Student: Which surface of the target does this binder cover?

Tutor: Two helical stretches and an adjoining loop on an AHH domain-containing protein from Pseudomonas. All the structures and binding outcomes we discuss are computed, not measured.

Student: The target sequence is: GDNLYLYAPNPYGWVDPFGLSCSSDARLLRANLGSSPLGGGKFDAHHILLSNSKDPMVKALREQVEDFNIKINDKPNGIWLPNSKSDRISGTNTTPHKGAGVHENAYRQYIFEILSGAQTREELLNSLSMIKKSLADGIEFPKAR

The starting minibinder, our first parent sequence, is: MKEYTLRFPKSIPPEQIERMMNRVAANINADAARKFGRDAGDAYFEFVGEDEDTLIFRYRVPD

Co-folded model of the target and the binder:
Amino acid sequence: GDNLYLYAPNPYGWVDPFGLSCSSDARLLRANLGSSPLGGGKFDAHHILLSNSKDPMVKALREQVEDFNIKINDKPNGIWLPNSKSDRISGTNTTPHKGAGVHENAYRQYIFEILSGAQTREELLNSLSMIKKSLADGIEFPKAR
Amino acid sequence: MKEYTLRFPKSIPPEQIERMMNRVAANINADAARKFGRDAGDAYFEFVGEDEDTLIFRYRVPD
């Protein structure tokens, strides 16, 4: 029935049947991005400027976007990435959310190099678009600790 | 000894480089104060070199 997910054993053991285990940042970003490219499960919403990283560079970038009244969960800071390379839409090369290093130090250094120079809202939005394009074109980052 | 490296494109105005460098340093100093109980007062980035299109700065935090 309609309560199957509410009362059935949770296959992962960590997920609330109401979906309340998702962070508010992830939920808001998905809402602002709209429908995923293929629907259901094959794409993850990725924060270009990471919402939860404790990296001092990322924290500085978050301060910068706040200066320009850009919210971390706004559409300009989001992109749908396929979960893995096998989840890509045929004929595209979009960076996968897993396995391409988008949570590694090299990624954080990359976004810092692209974003840190922005002195206006328009410049920051343009820089986010540049990163978005690079991800759509398949940029990857070395896996480092 | 913990080491942080910042890389800035040479096209970025010096005042913006300084602003962002100071923000990163403040975040590093706050983390160090939390972890080791140290004063955050005198840590800084220093220029250490450049590549073709970037300026490179380094900050070292004593262990």
């Amino acid at each position: 029935g309609d309560n199957l997910y509410l009362y059935a054993p949770n296959p992962y053991g960590w997920v609330d049947p109401f979906g309340l285990s998702c962070s508010s940042d992830a939920r808001l970003l998905r809402a602002n991005l709209g429908s995923s490219p293929l629907g259901g499960g094959k794409f993850d919403a990725h924060h270009i400027l990471l919402s939860n990283s404790k990296d001092p560079m990322v924290k500085a970038l978050r301060e910068q976007v706040e200066d320009f009244n850009i919210k971390i969960n706004d559409k300009p800071n989001g992109i749908w990435l396929p979960n893995s390379k096998s989840d890509r839409i045929s004929g595209t090369n979009t960076t996968p959310h897993k396995g391409a290093g988008v949570h590694e130090n090299a990624y954080r250094q990359y976004i810092f190099e692209i974003l840190s120079g922005a002195q206006t809202r328009e410049e920051l939005l343009n820089s986010l678009s540049m990163i978005k394009k690079s991800l759509a074109d398949g940029i990857e980052f070395p896996k480092a600790r | 000894m913990k080491e942080y490296t910042l890389r800035f494109p040479k096209s970025i105005p010096p005042e913006q480089i300084e602003r962002m460098m100071n923000r990163v340093a403040a975040n590093i100093n706050a983390d160090a104060a939390r972890k080791f109980g140290r004063d955050a007062g005198d840590a800084y980035f220093e220029f250490v070199g450049e590549d073709e299109d970037t300026l490179i700065f380094r900050y070292r935090v004593p262990d």

Binder Asn27, in the first helix, touches target Pro56 and Lys59 and hydrogen-bonds to Glu63 and the Pro56 backbone. Say we make Asn27His. Predicted gain, loss, or no real change in binding?

Tutor: No real change. Histidine gives up the backbone bond but keeps the rest, which apparently suffices.

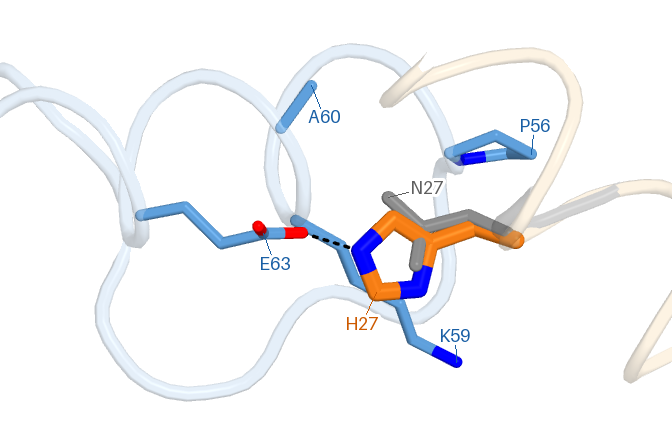
Asn27His near target Pro56, Lys59 and Glu63, with the old side chain gray, the new one orange and target residues blue. The close-ups each come from a single predicted structure, whose polar contacts are dashed; the discussion ignores those that don't recur across predictions.

Student: Binder Phe8, on the first strand, rests against target Phe112. Tell me if Phe8Tyr compromises predicted binding.

Tutor: Yes, severely. The variant has no reliably modelled placement on the target. The added hydroxyl may be hard to accommodate in this greasy spot.

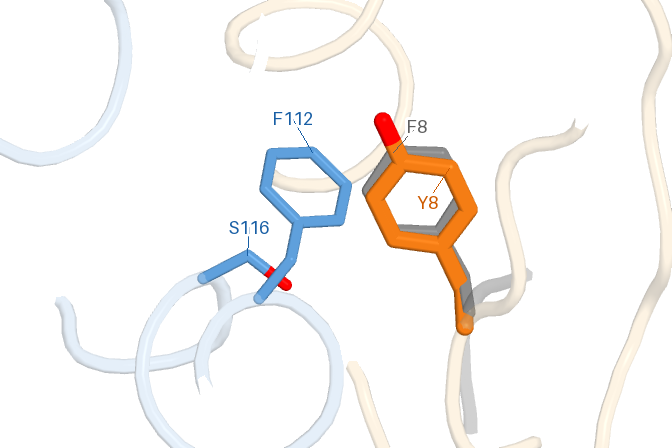
Phe8Tyr near target Phe112 and Ser116.

Student: Binder Gln16, in the first helix, hydrogen-bonds to the backbone of target Ser116 and Ala118 and touches Gly117 and Gln119. Your call on Gln16Phe: keep, cut, or indifferent?

Tutor: Cut; predicted binding worsens greatly. Phenylalanine retains only the Gln119 contact. Its ring cannot make those hydrogen bonds, which probably explains the loss.

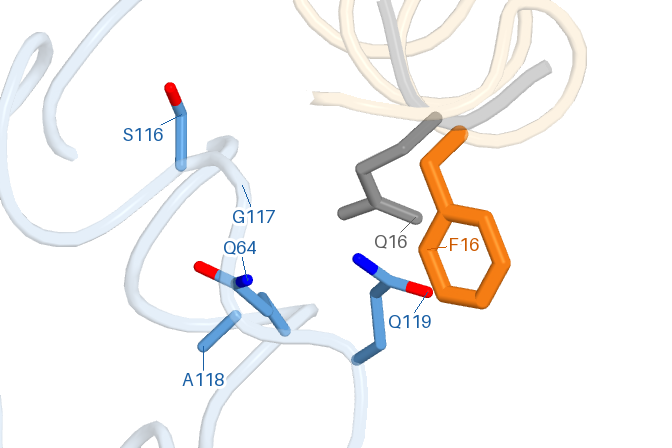
Gln16Phe near target Ser116, Gly117, Ala118 and Gln119.

Student: Binder Thr5 grazes target Met57 and Gln109, Pro9 touches Glu113, and Asn27 sits as before. After Thr5Ile, Pro9Lys and Asn27His, is the binder predicted to attach better?

Tutor: Yes, and this becomes the parent sequence. Ile5's backbone hydrogen-bonds to target Gln109, Lys9 touches Glu113, His27 behaves as before, and binder Pro13 meets Gln119. The strand may sit better, but no single change can take the credit.

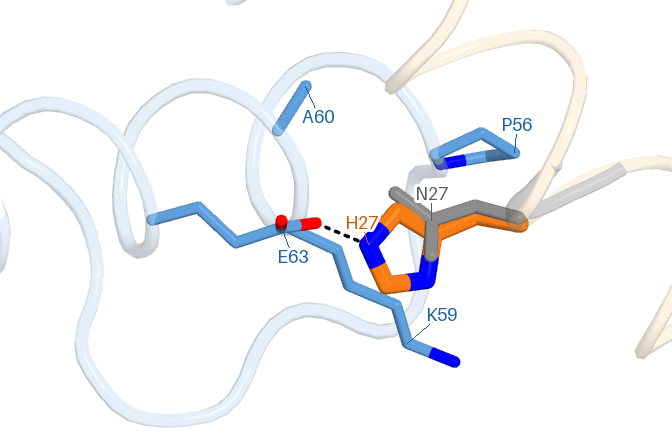
Asn27His near target Pro56, Lys59 and Glu63, with the old binder laid onto the new pose.

Student: Binder Leu6 lies against target Met57 and Phe112, Lys9 against Glu113, and Ile28 against Pro56. Are Leu6Lys, Lys9Gln and Ile28Met together bad news for binding?

Tutor: Yes, the predicted loss is large. Lys6 keeps only Met57, and Gln9 drifts off the target. Met28 still touches Pro56, but binder Tyr4 and Val24 no longer do. A charge in the hydrophobic patch is a plausible cause, though it is not isolated.

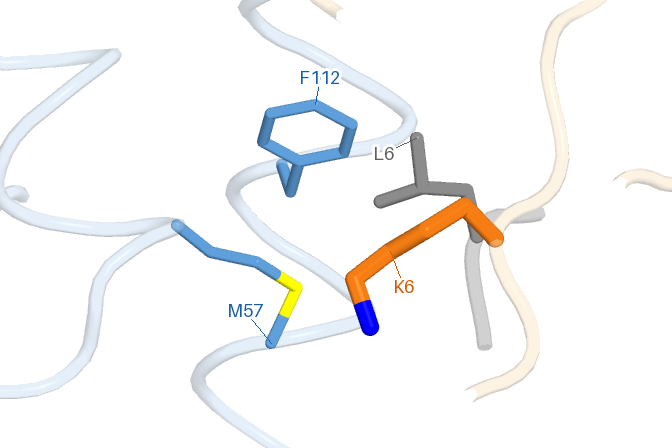
Leu6Lys near target Met57 and Phe112.

Student: Binder Arg7 now only brushes target Gln109, Phe112 and Glu113; Lys9 touches Glu113, and Ile12 touches Gly117. Say we introduce Arg7Gln, Lys9Val and Ile12Pro. Gain, loss, or neither?

Tutor: A large predicted loss. Gln7 hydrogen-bonds to Glu113, Val9 scarcely reaches it, Pro12 keeps Gly117, and binder Tyr4 leaves Pro56. Removing positive charges near Glu113 could hurt, as could stiffening the loop.

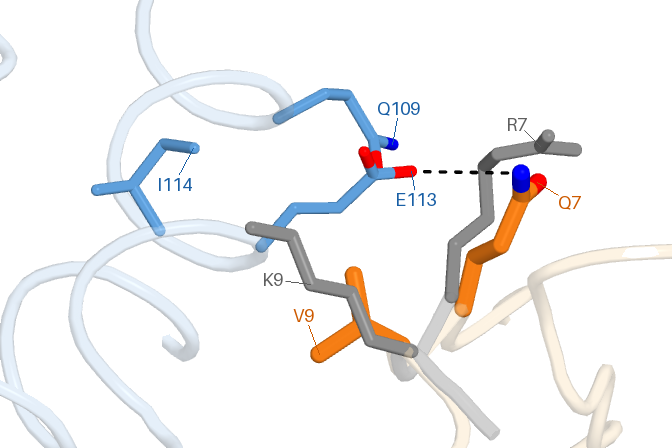
Arg7Gln and Lys9Val near target Gln109 and Glu113.

Student: Binder Leu6 touches target Met57 and Phe112, Phe8 touches Phe112 and Ser116, and Gln16 bonds to Ser116's backbone. Tell me if Leu6Met, Phe8Arg and Gln16Arg together compromise binding.

Tutor: Yes, the prediction is far worse. Met6 keeps only Phe112, Arg8 has no stable contact, and Arg16 turns toward target Gln119 and Glu123. Lost hydrophobic packing may contribute, but the blame cannot be apportioned.

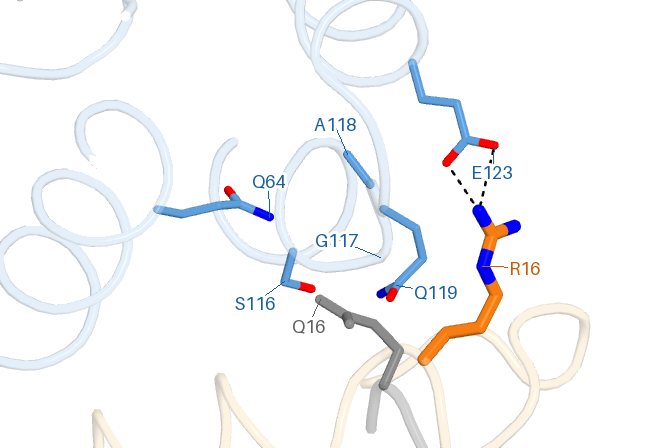
Gln16Arg near target Ser116, Gln119 and Glu123.

Student: Binder Arg23, in the first helix, touches target Ala60 and forms salt bridges with Glu63 and Asp67. Arg23Ile: keep, cut, or indifferent?

Tutor: Cut; predicted binding worsens. Isoleucine holds only Ala60, probably because it offers the acidic residues no charge to pair with.

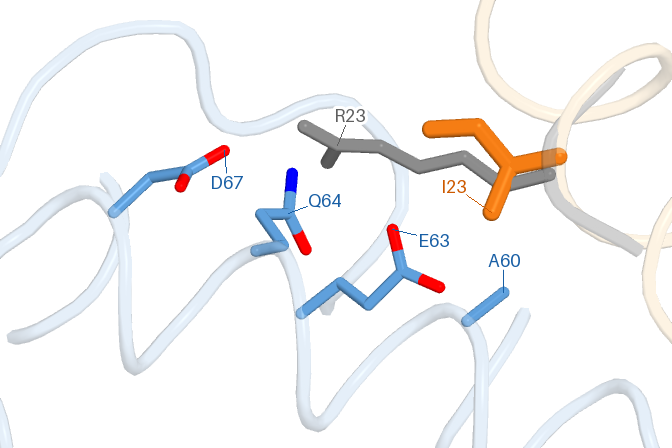
Arg23Ile near target Ala60, Glu63 and Asp67.

Student: Binder Arg7 lightly touches target Gln109, Phe112 and Glu113. Does Arg7Pro make the binder attach better?

Tutor: No, it is predicted to attach less well, although Pro7 nestles against Gln109 and Glu113, and binder Thr54 gains a hydrogen bond to Glu113. Proline lacks both the charge and a backbone NH, so it may suit this strand poorly.

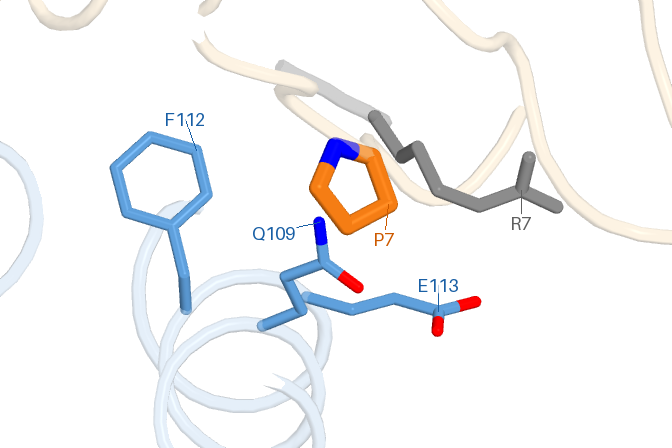
Arg7Pro near target Gln109, Phe112 and Glu113.

Student: Binder Tyr59, on the third strand, has no lasting target contact. Is Tyr59Gln bad news for binding?

Tutor: No, the predicted news is good, and this becomes the parent sequence. Gln59 also stays off the target. Binder Arg34 is no longer near the like-charged target Lys59, but that also happens in some weaker variants, so the contacts leave the gain unexplained.

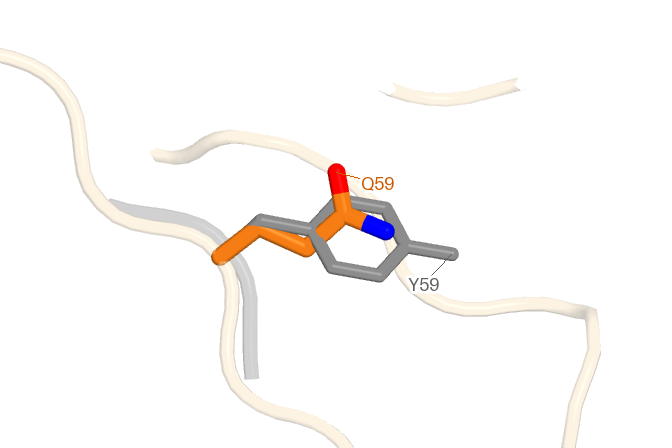
Tyr59Gln, with no target residue close enough to draw.

Student: Binder Asp63, at the chain's end, sits off the interface. Say we make Asp63Gln. Gain, loss, or neither?

Tutor: A predicted loss. Gln63 stays clear too. Binder Asp31 pairs with target Lys59 while Arg34 comes near it again, so any effect seems indirect.

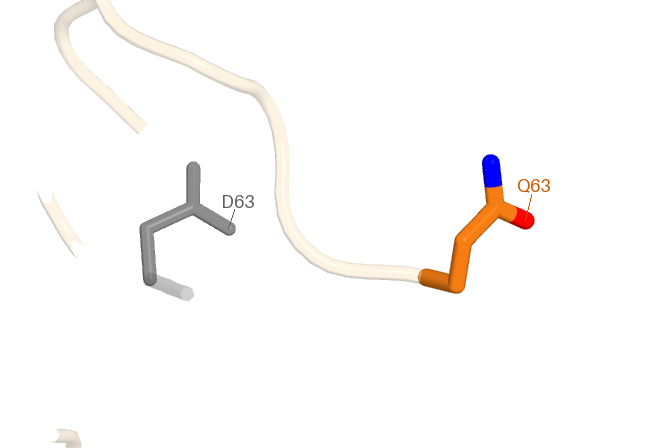
Asp63Gln, with the old binder laid onto the new pose and no target residue close enough to draw.

Student: Binder Asp53, in a loop, has no regular target partner. Tell me if Asp53Thr compromises binding.

Tutor: No, predicted binding is intact. Threonine finds no partner either, which may explain the tolerance. The parent sequence stays.

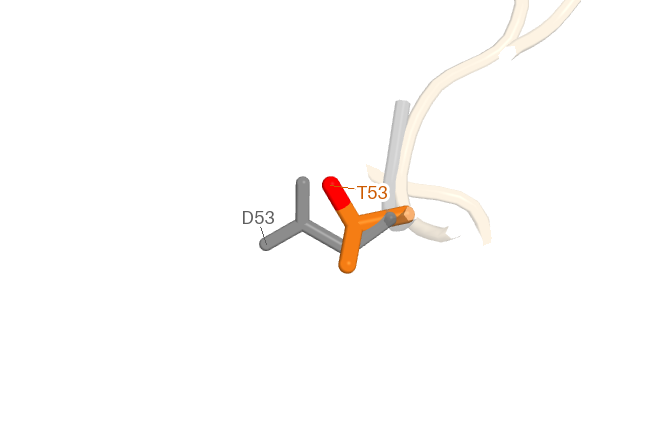
Asp53Thr, with no target residue close enough to draw.

Student: Binder Phe57, on the third strand, also lies off the interface. Phe57Tyr: keep, cut, or indifferent?

Tutor: Cut; predicted binding worsens. Tyr57 makes no lasting contact, and binder Asp31 and Arg34 again approach target Lys59. The hydroxyl might disturb the binder's own packing, but the contacts cannot say.

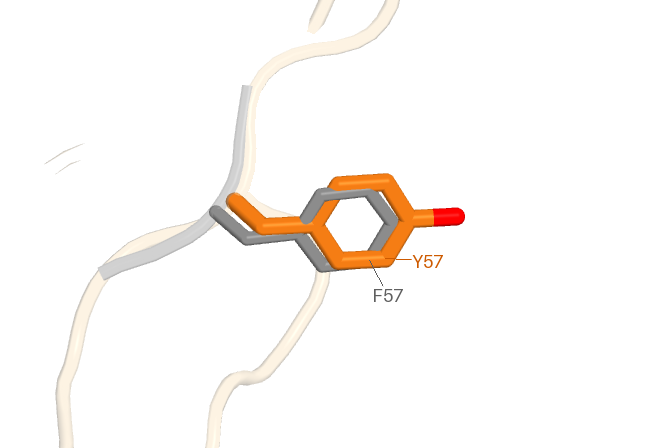
Phe57Tyr, with no target residue close enough to draw.

Student: In this parent sequence, Gln16 bonds to the backbone of target Ser116 and Ala118. With Gln16Arg alone, does the binder attach better?

Tutor: No, less well, by the prediction. Arginine bonds to the Gly117 and Ala118 backbone and gains a salt bridge with Glu123, but loses the Ser116 bond. The new charge pair apparently cannot replace glutamine's fit.

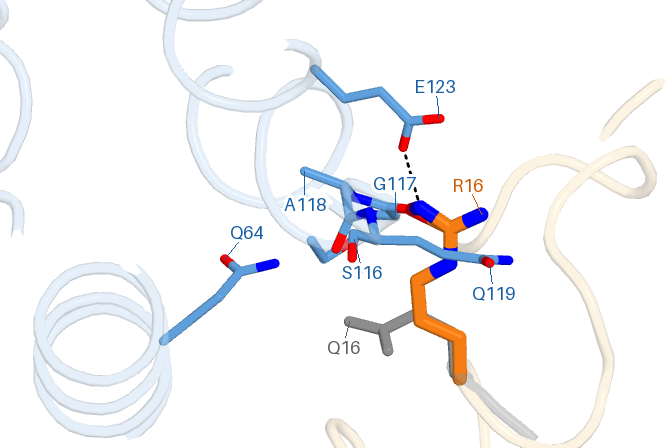
Gln16Arg near target Ser116, Gly117, Ala118 and Glu123.

Student: Starting from that same hydrogen-bonded glutamine, is Gln16Leu bad news?

Tutor: Yes, predicted binding falls. Leucine touches only target Gly117. Every replacement here loses the Ser116 backbone bond, suggesting that both polarity and reach matter.

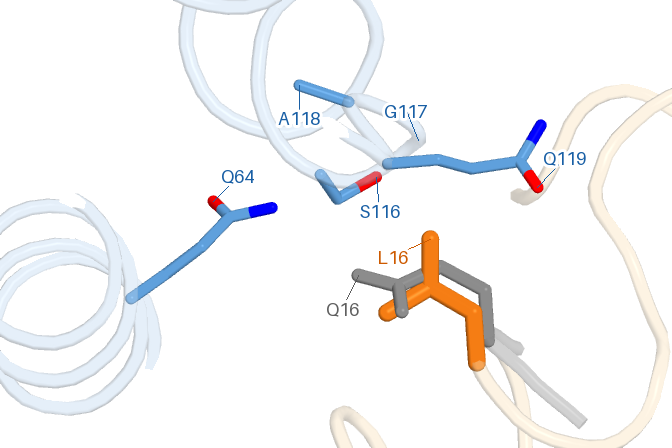
Gln16Leu near target Ser116, Gly117, Ala118 and Gln119.

Student: Binder Met20, in the first helix, nestles among target Ala60, Leu61, Gln64, Phe112 and Ser116. Say we make Met20Arg. Gain, loss, or neither?

Tutor: A large predicted loss. Arginine keeps Gln64 and Ser116 and bonds to the Ser116 and Ala118 backbone, but abandons Ala60, Leu61 and Phe112. Binder Gln16 also loses Gly117. This largely hydrophobic pocket probably suits a charge poorly.

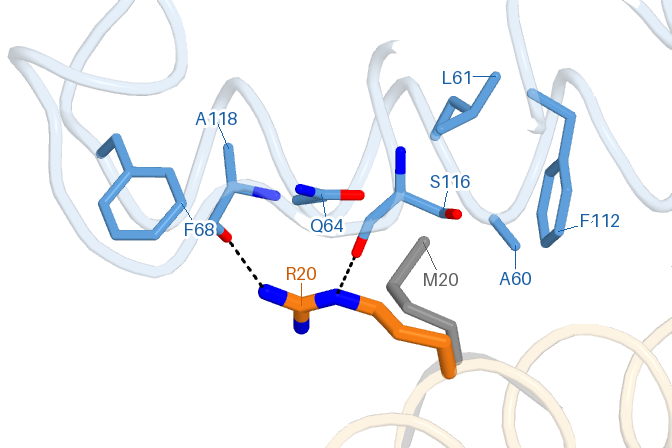
Met20Arg near target Ala60, Leu61, Gln64, Phe112 and Ser116.

Student: Binder Arg23 still pairs with target Glu63 and Asp67. Tell me if Arg23Asn compromises binding.

Tutor: Yes, it is predicted to. Asparagine only skims Ala60 and Glu63. Like isoleucine, it is shorter and uncharged, so polarity alone seems insufficient.

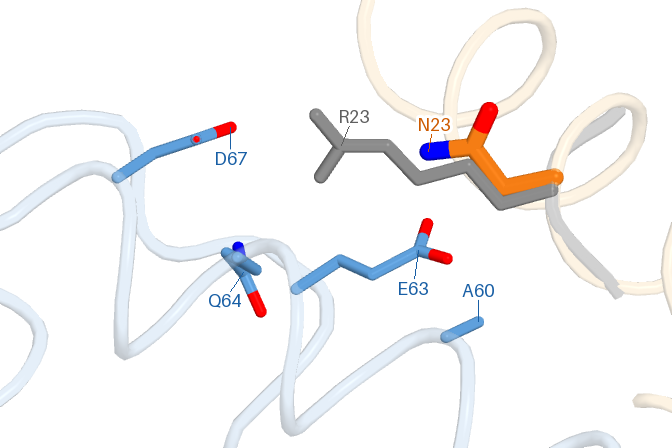
Arg23Asn near target Ala60, Glu63 and Asp67.

Student: Binder Pro13, in the loop before the first helix, touches target Gln119. Pro13Val: keep, cut, or indifferent?

Tutor: Indifferent; predicted binding is flat. Valine hardly reaches Gln119, suggesting that this edge contact matters little.

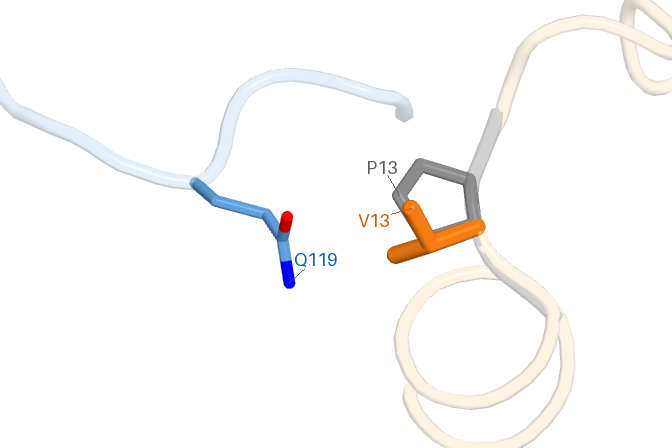
Pro13Val near target Gln119.

Student: Which design comes out best overall?

Tutor: The one carrying Thr5Ile, Pro9Lys, Asn27His and Tyr59Gln, which has a confidently modelled interface and better predicted binding than the start: MKEYILRFKKSIPPEQIERMMNRVAAHINADAARKFGRDAGDAYFEFVGEDEDTLIFRQRVPD

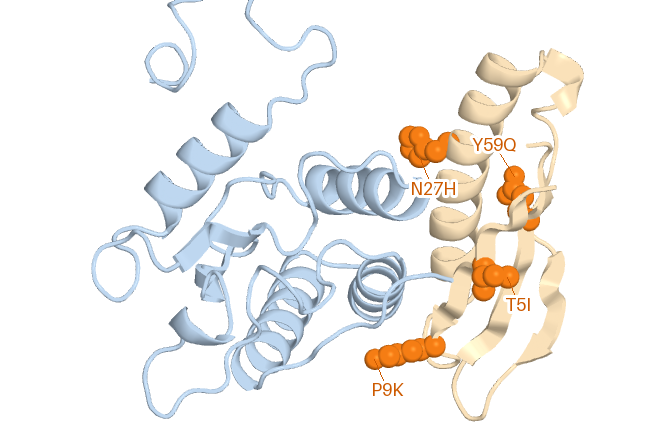
The final complex, with the target pale blue, the binder pale orange and side chains that differ from the start as orange spheres.

Student: So what does this target want from a binder?

Tutor: The predictions favor a hydrophobic center, with binder Met20 in the pocket by target Ala60, Leu61 and Phe112, and binder Phe8 against Phe112. Binder Tyr4, Leu6, Val24 and Ile28 extend that cover over target Pro56 and Met57, though none is varied alone.

At the rim, they favor glutamine at binder position 16 for the target's backbone, and a long, positive side chain at 23 for target Glu63 and Asp67. Binder position 27 accepts asparagine or histidine, and 13 and 53 tolerate the changes tried. Away from the interface, they prefer binder Gln59, Phe57 and Asp63, for unclear reasons.

They disfavor charge in the hydrophobic center, a hydroxyl on binder Phe8, proline at strand position 7, and trading Gln16's fit for a greasy side chain or a new salt bridge.